# Shaping a minibinder against a NUDIX domain

The starting design is a 67-residue minibinder of four helices and a C-terminal tail, set against a NUDIX domain-containing protein from Propionibacteriales.

Target: MPISDYLAGLRDKVGHDLLMMPCAAGIVRDAGRRILLQRRSDNGLWSVPGGALDPDEHPAEGCVREVYEETGLVVRPVQLLSVETHPLTTYPNCDVAQAVVTVFDCRVVGGELARLDGESLELRFFAPDALPTSPFVQRFLPEVFDDGRTSAAFAWDESWLDVRRSAPRSDSVTS

Starting design: MTPSEKYAEAYFKKYGINVSVARINLTKWMRRMGYSQKDIEGFKQLDDDKVMEIYSTMVQSGIDLVQ

The predicted pose of the binder on its target:
């Protein structure tokens, strides 16, 4: 289970408690506006390239590093697409983790597409209207796959205001 | 229902996952991933509801526990 030395050290100190992890992901497009996905060796499912940030790393910097490590391509992030929270995972040793993912639109500027280790079964570009049905693709806000975006997307539900107004505690909290 | 929850629901139906199967599949996964024997013994002591919660969150995260 490859996690950074930083995260491993933090896990030693906090035990199994939830770790929220800042992560970055890249929507990597070719000249024909197709989107690069990787088919993971551990689950056989198509996924968006990405991973956890290192300490002192900007999200765009982490995006460049993770895309290179996973695909061999050198990319330039050109637009922020979203910031999203992805599903919480509880592992069999009771470790709990959840990613907060910054998603970038990326253009290829160098490198060669390569499976650099055994973590990817396959790398492929997909037309945006033919993306595979994978939870690792579909859990992203669908707007991140749109072409021609002008502003970043985020999830919103108006009922989130009601949680603050409906709190059952006797000692009220001003929001 | 989120796409991940929908995927997990279909997965459980397709493979007939119950707690006994979940324990077998998760133990195999832990050994494949190199978890310590101490971690594996700790997992075996978890109650059924916790095992099914773990299984569900891992499937929702795209981890293939059938293989």
């Amino acid at each position: 289970m490859p996690i950074s030395d930083y995260l491993a050290g933090l896990r030693d100190k906090v035990g199994h408690d939830l770790l929220m992890m800042p992560c970055a992901a890249g929507i990597v497009r070719d000249a024909g506006r197709r989107i690069l996905l990787q088919r993971r060796s551990d689950n056989g499912l198509w996924s968006v390239p990405g991973g956890a940030l290192d300490p002192d790393e900007h999200p765009a910097e982490g995006c460049v590093r993770e895309v290179y490590e996973e695909t061999g391509l050198v990319v330039r992030p050109v637009q922020l697409l979203s910031v999203e929270t992805h599903p919480l995972t509880t592992y069999p040793n009771c470790d709990v983790a959840q990613a907060v993912v910054t998603v970038f639109d990326c253009r290829v500027v160098g490198g060669e597409l390569a499976r650099l280790d055994g973590e990817s079964l396959e790398l492929r570009f997909f037309a945006p209207d033919a993306l595979p049905t994978s939870p690792f693709v579909q859990r992203f806000l669908p707007e991140v796959f749109d072409d021609g975006r002008t502003s970043a997307a985020f999830a919103w539900d108006e009922s989130w205001l009601d949680v603050r107004r409906s709190a059952p505690r006797s000692d009220s909290v001003t929001s | 229902m989120t796409p991940s929850e929908k995927y997990a629901e279909a997965y459980f139906k397709k493979y007939g996952i119950n707690v006994s199967v979940a324990r077998i599949n998760l133990t195999k996964w832990m050994r494949r991933m190199g978890y310590s024997q101490k971690d594996i013994e700790g997992f075996k002591q978890l109650d059924d509801d916790k095992v099914m919660e773990i299984y569900s969150t891992m499937v929702q995260s795209g981890i293939d526990l059938v293989q």

The binder's Trp29, Met30, Phe43, Ile54 and Met58 clasp Pro92 in a target loop, while its Tyr35 and Asp39 meet the neighbouring Asn93. Its first helix rests on target Pro135 and Gln138, and its tail lies by target Asn43. All structures and binding effects here are computed, not measured.

## The C-terminal tail

Trial 1 makes the binder mutations Y35L and G62N. Tyr35 packs on target Asn93, and the Gly62 backbone hydrogen-bonds to target Asn43. As a result of the pair, predicted affinity drops sharply. No reliable pose emerges, so either the lost ring or a side chain crowding the tail could be responsible.

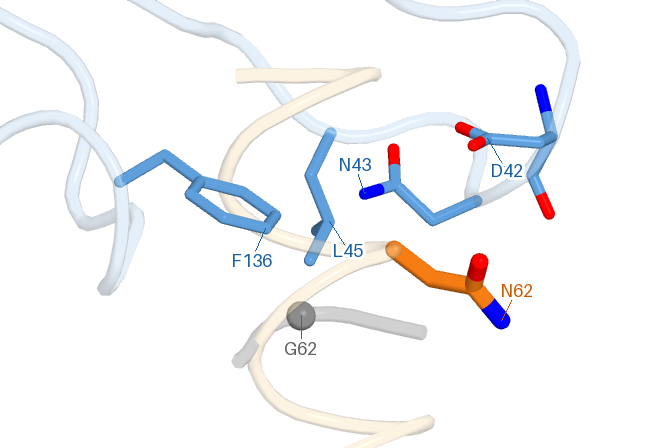
G62N overlaid on the earlier pose near target Asp42, Asn43 and Leu45, with the old side chain gray, the new one orange and target residues blue. These views use one predicted model apiece and draw its polar contacts as dashes; the text goes by what most predictions agree on, which may be fewer bonds.

Trial 2 combines V21I, away from the interface, with D64E, where the aspartate touches target Asn43. Carrying both, the binder is predicted to interact more strongly than the starting design. Glu64 now reaches target Leu45 too, while Ile21 makes no lasting contact. The longer acid is the likelier contributor, and both mutations are kept.

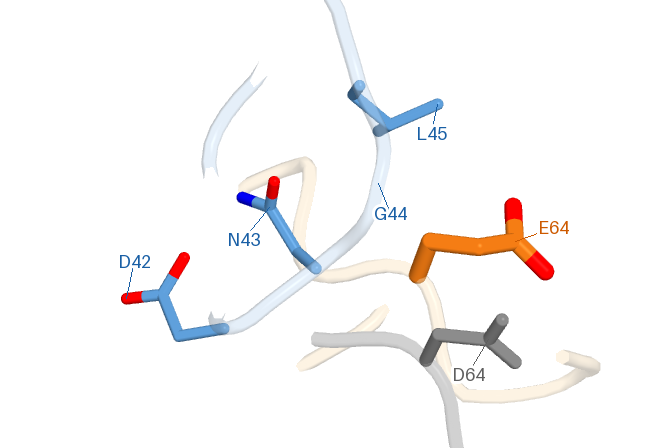
D64E beside target Asp42, Asn43 and Leu45.

Trial 3 tries Q60M and I63L. Gln60 grazes target Pro87, and Ile63 grazes target Asn43, Thr89 and Tyr91. In the prediction, this variant performs far better than the best design so far, and both mutations are carried forward. The pose shifts: Leu63 settles on target Val101, and binder Tyr11 and Leu26 gain contacts with target Leu45 and Pro92, respectively. Met60 remains peripheral. Leucine, branching farther from the backbone than isoleucine, may fit this hydrophobic site better.

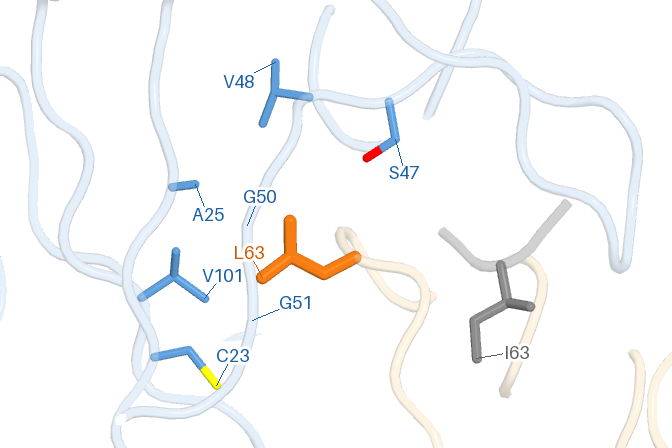
I63L near target Cys23, Ala25 and Val101, with the old binder overlaid on the new pose.

Trial 4 pairs D39S with G62N. Asp39 packs on target Asn93, and the Gly62 backbone now bonds to target Ser47. Modelled binding goes down. Ser39 only brushes Asn93, while Asn62 presses on target His86 and Phe136 and loses the Ser47 bond. The tail may need glycine's compactness and flexibility here.

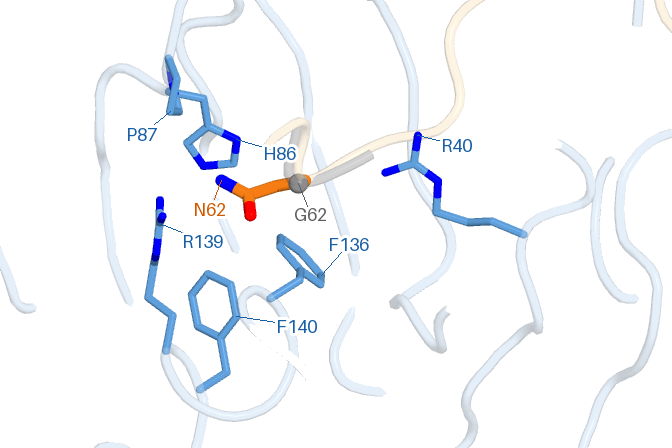
G62N among target Arg40, His86 and Phe136.

Trial 5 introduces L26P and L63K, replacing leucines that rest on target Pro92 and Val101, respectively. If these go ahead, the best design so far is expected to remain much the better binder. The variant finds no dependable pose. Proline could disrupt the second helix, and lysine brings a charge to a hydrophobic site.

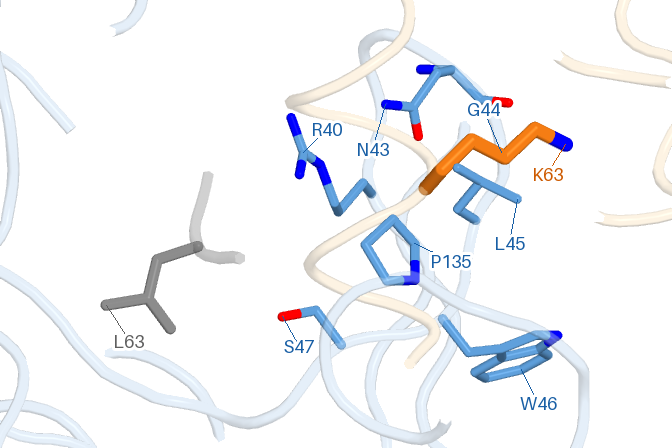
L63K overlaid on the earlier pose near target Arg40, Leu45 and Ser47.

Trial 6 makes Y7N and G62W. Tyr7 lies on target Ser134 and Pro135, and Gly62 bonds to target Ser47. Predicted affinity falls steeply, with no convincing pose. Asparagine gives up an aromatic surface, and tryptophan is probably too bulky to stand in for glycine.

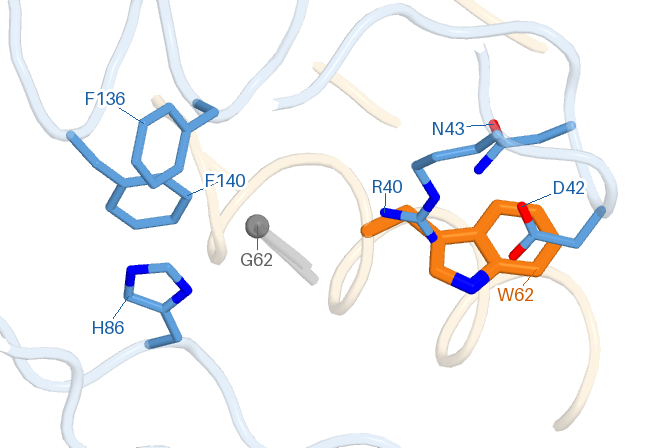
G62W overlaid on the earlier pose near target Arg40, His86 and Phe136.

## The clasp around the target's Pro92

Trial 7 brings L46I, I54R and L65E. Leu46 touches target Cys94, Ile54 covers target Thr90 through Pro92, and Leu65 packs on target Cys23 and Gly51. The modelled interaction is far weaker than that of the best design so far, and no pose is trustworthy. Putting charges into hydrophobic contacts is a plausible cause.

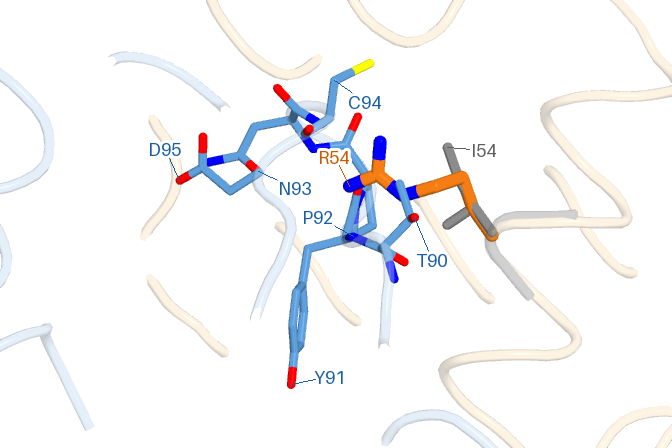
I54R overlaid on the earlier pose beside target Thr90, Tyr91 and Pro92.

Trial 8 tests Y35F and F43I, whose original rings meet target Asn93 and Pro92, respectively. The variant is predicted to perform far worse. Both replacements keep those partners, although binder Leu46 leaves target Cys94, and binder Tyr11 and Tyr55 lose hydrogen bonds to the target backbone. Local contacts do not explain so large a drop; the clasp's internal packing may have suffered.

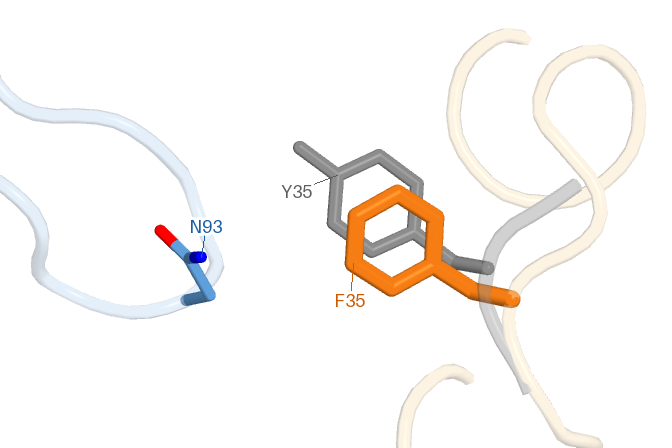
Y35F beside target Asn93, with the old binder overlaid on the new pose.

Trial 9 changes the same two rings with Y35I and F43V, and adds V59E, where valine skims target Asn43, Leu45 and Pro135. Computed binding goes far down, leaving no credible pose. Smaller side chains may hollow out the clasp, though the new charge could also hurt.

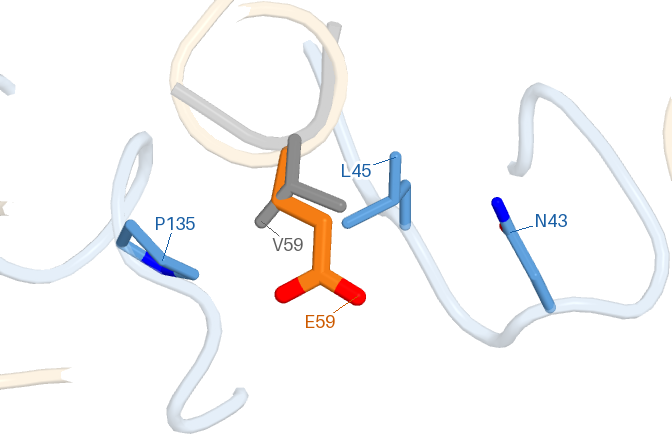
V59E near target Asn43, Leu45 and Pro135.

Trial 10 combines S4N, E53M and E64D. Ser4 grazes target Pro87 and Arg139, and Glu53 grazes target Thr90. Glu64, in the current pose, packs on target Arg40 and hydrogen-bonds to target Ser41. With these mutations, the best design so far is expected to stay well ahead. The pose moves, Asn4 stays marginal and Met53 packs on Thr90. Asp64 touches target Leu45 but loses the Ser41 bonds, perhaps for lack of reach.

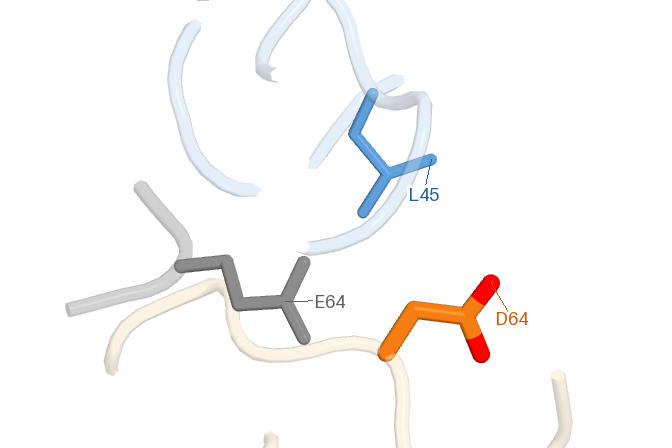
E64D beside target Leu45, with the old binder overlaid on the new pose.

## The first helix and the interface rim

Trial 11 makes Y7W, F12L and M33Q. Tyr7 covers target Ser134 and Pro135, Phe12 has no steady partner, and Met33 brushes target Ser41. As a result, predicted affinity increases, and all three mutations are kept. Trp7 extends to target Thr133, while Leu12 and Gln33 contribute little direct contact. The broader ring probably covers this patch better, though it is not tested alone.

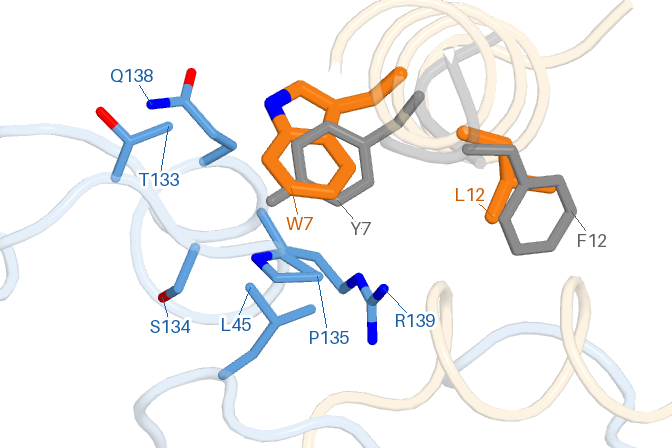
Y7W and F12L near target Leu45, Thr133, Ser134 and Pro135.

Trial 12 tries R32W and D39E. Arg32 hydrogen-bonds to the backbone of target Ser41, and Asp39 rests on target Asn93. Carrying these, the binder forms a weaker modelled interaction. Trp32 packs on target Arg40 and Glu39 bonds to Asn93, but the Ser41 bond disappears, and binder Leu65 and Val66 lose their packing. The gains apparently fail to offset a loosened tail.

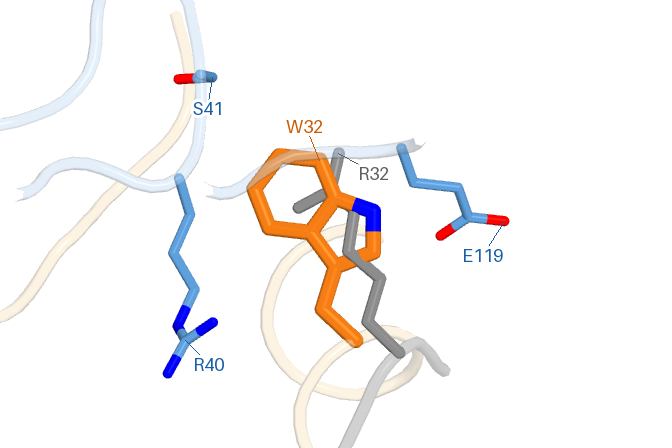
R32W near target Arg40, Ser41 and Glu119.

Trial 13 introduces Q33N, S61A and Q67M. Gln33 skims target Met1 and Ser41, and the Ser61 backbone bonds to target Arg40. Gln67 hydrogen-bonds to target Arg11 and Asn93 and packs on target Tyr91, Asp95 and Ala97. The variant performs far worse in the prediction. The pose shifts, Asn33 stays marginal, Ala61 moves to target Thr89 and Arg139, and Met67 has no stable partner. Losing glutamine's amide may release the tail's end.

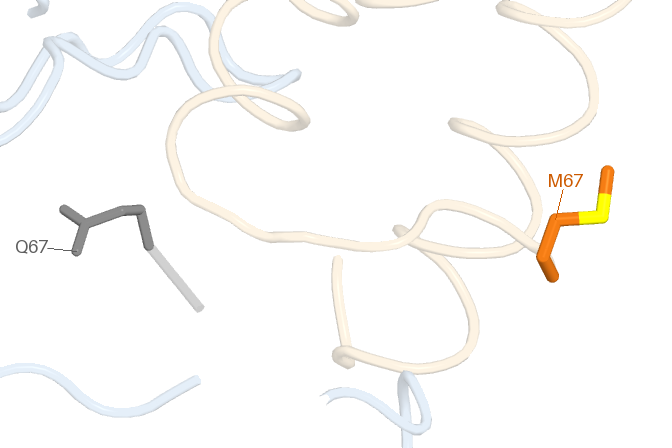
Q67M, with the old binder overlaid on the new pose and no target residue close enough to draw.

Trial 14 pairs D39Y with L46I, at residues touching target Asn93 and Cys94, respectively. Predicted binding goes down. Tyr39 packs on target Pro92 and Asn93 and bonds to the Pro92 backbone, but Ile46 leaves Cys94, and binder Leu26 and Gln67 lose contacts. Added bulk at the rim may displace more useful packing, or isoleucine may fit poorly.

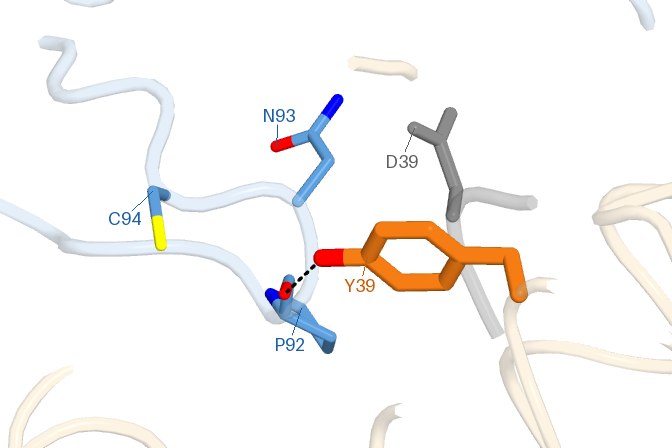
D39Y beside target Pro92, Asn93 and Cys94.

## The tail and the surrounding helices

Trial 15 makes F43Q and E64P. Phe43 packs on target Pro92, while Glu64 lies along target Arg40 through Asp42 and bonds to Ser41. If these go ahead, the best design so far is predicted to remain far stronger. Gln43 only grazes Pro92, Pro64 only grazes target Glu119, and binder Leu65 slips off target Cys23 and Gly51. Both clasp and tail appear weakened.

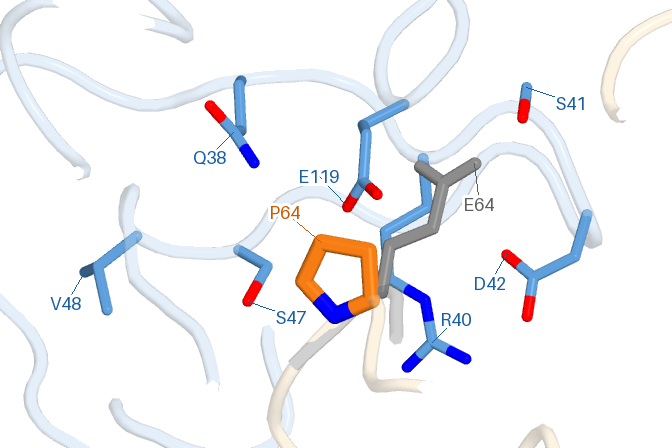
E64P near target Arg40, Ser41 and Glu119.

Trial 16 combines W7Y, R31K and E64D. Trp7 spans target Thr133 through Pro135, Arg31 has no regular contact, and Glu64 holds target Ser41. Computed affinity decreases. Tyr7 gives up Thr133, and neither Lys31 nor Asp64 engages the target steadily. This is consistent with the larger residues being useful at binder positions 7 and 64.

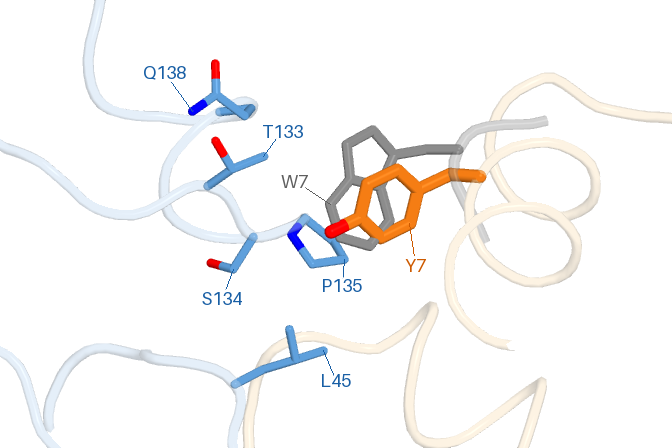
W7Y beside target Thr133, Ser134 and Pro135.

Trial 17 tests Y11I and Y55S. Tyr11 rests on target Leu45, and Tyr55 brushes target Asp42 and Asn43. The predicted interaction is weaker than that of the best design so far. Ile11 moves to target Pro135, Ser55 loses contact, and binder Trp7 leaves target Thr133 and Ser134. The tyrosines may help position the first helix.

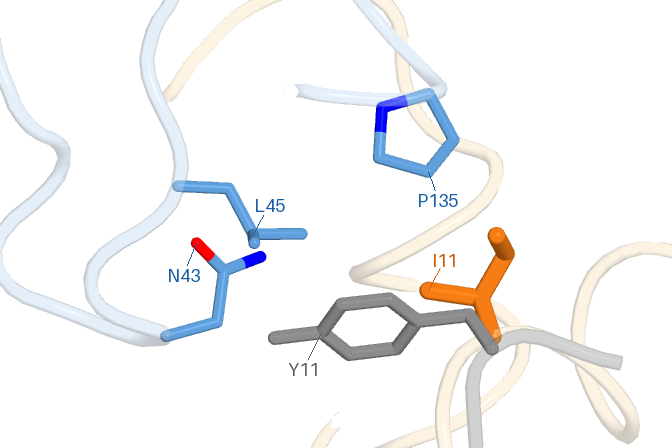
Y11I near target Asn43, Leu45 and Pro135.

Trial 18 makes D39S and M60Q, at residues packing on target Asn93 and Pro87, respectively. The variant is predicted to perform on par with the best design so far, which is retained. Ser39 only skims Asn93, and Gln60 keeps Pro87. Unless their effects cancel, both changes are tolerated, which points to G62N for the loss in trial 4 and I63L for the gain in trial 3.

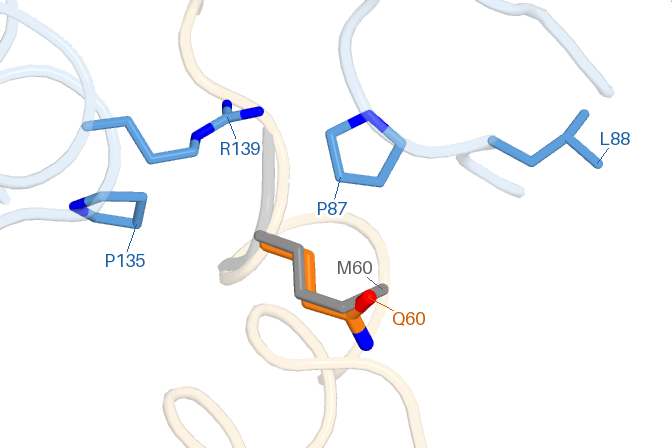
M60Q near target Pro87, Leu88 and Arg139.

## What this target wants from a binder

The best design overall comes from trial 11. It carries Y7W, F12L, V21I, M33Q, Q60M, I63L and D64E, and is predicted to bind far better than the start, with a confidently modelled interface.

Final design: MTPSEKWAEAYLKKYGINVSIARINLTKWMRRQGYSQKDIEGFKQLDDDKVMEIYSTMVMSGLELVQ

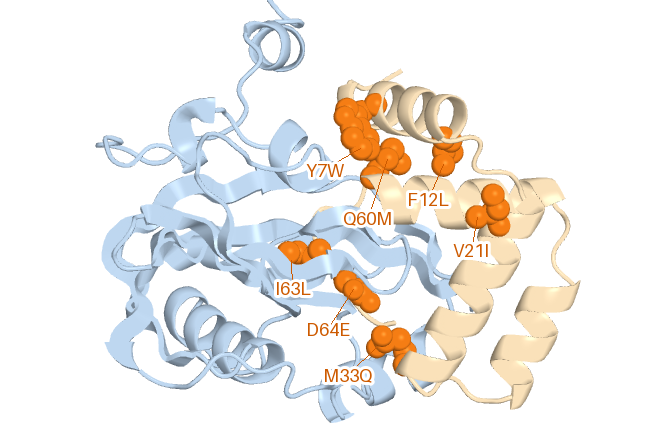
The final complex, with the target pale blue, the binder pale orange and side chains that differ from the start as orange spheres.

The predictions favor a well-seated tail. That means glycine at binder position 62, Leu63 against target Val101 and Phe136, and Leu65 against target Cys23 and Gly51. Binder Glu64 supplies the reach to bond with target Ser41, despite the like charge of target Asp42 nearby, and binder Gln67 offers an amide to target Arg11.

They also favor a hydrophobic clasp on target Pro92, built from binder Leu26, Trp29, Met30, Phe43, Ile54 and Met58. At its edges, binder Tyr35 meets target Asn93, Leu46 meets target Cys94, and Arg32 bonds to the target's Ser41 backbone. On the first helix, large rings suit the target: Trp7 over its Thr133 through Pro135, and Tyr11 on its Leu45.

Since mutations always came in groups, these preferences remain inferences. The predictions argue against a side chain at binder position 62, a shorter residue at 64, charges in hydrophobic contacts, and smaller replacements for the clasp's rings. Positions 39 and 60 appear to tolerate modest polar substitutions, but new contacts at the rim are not expected to pay if they unseat the tail.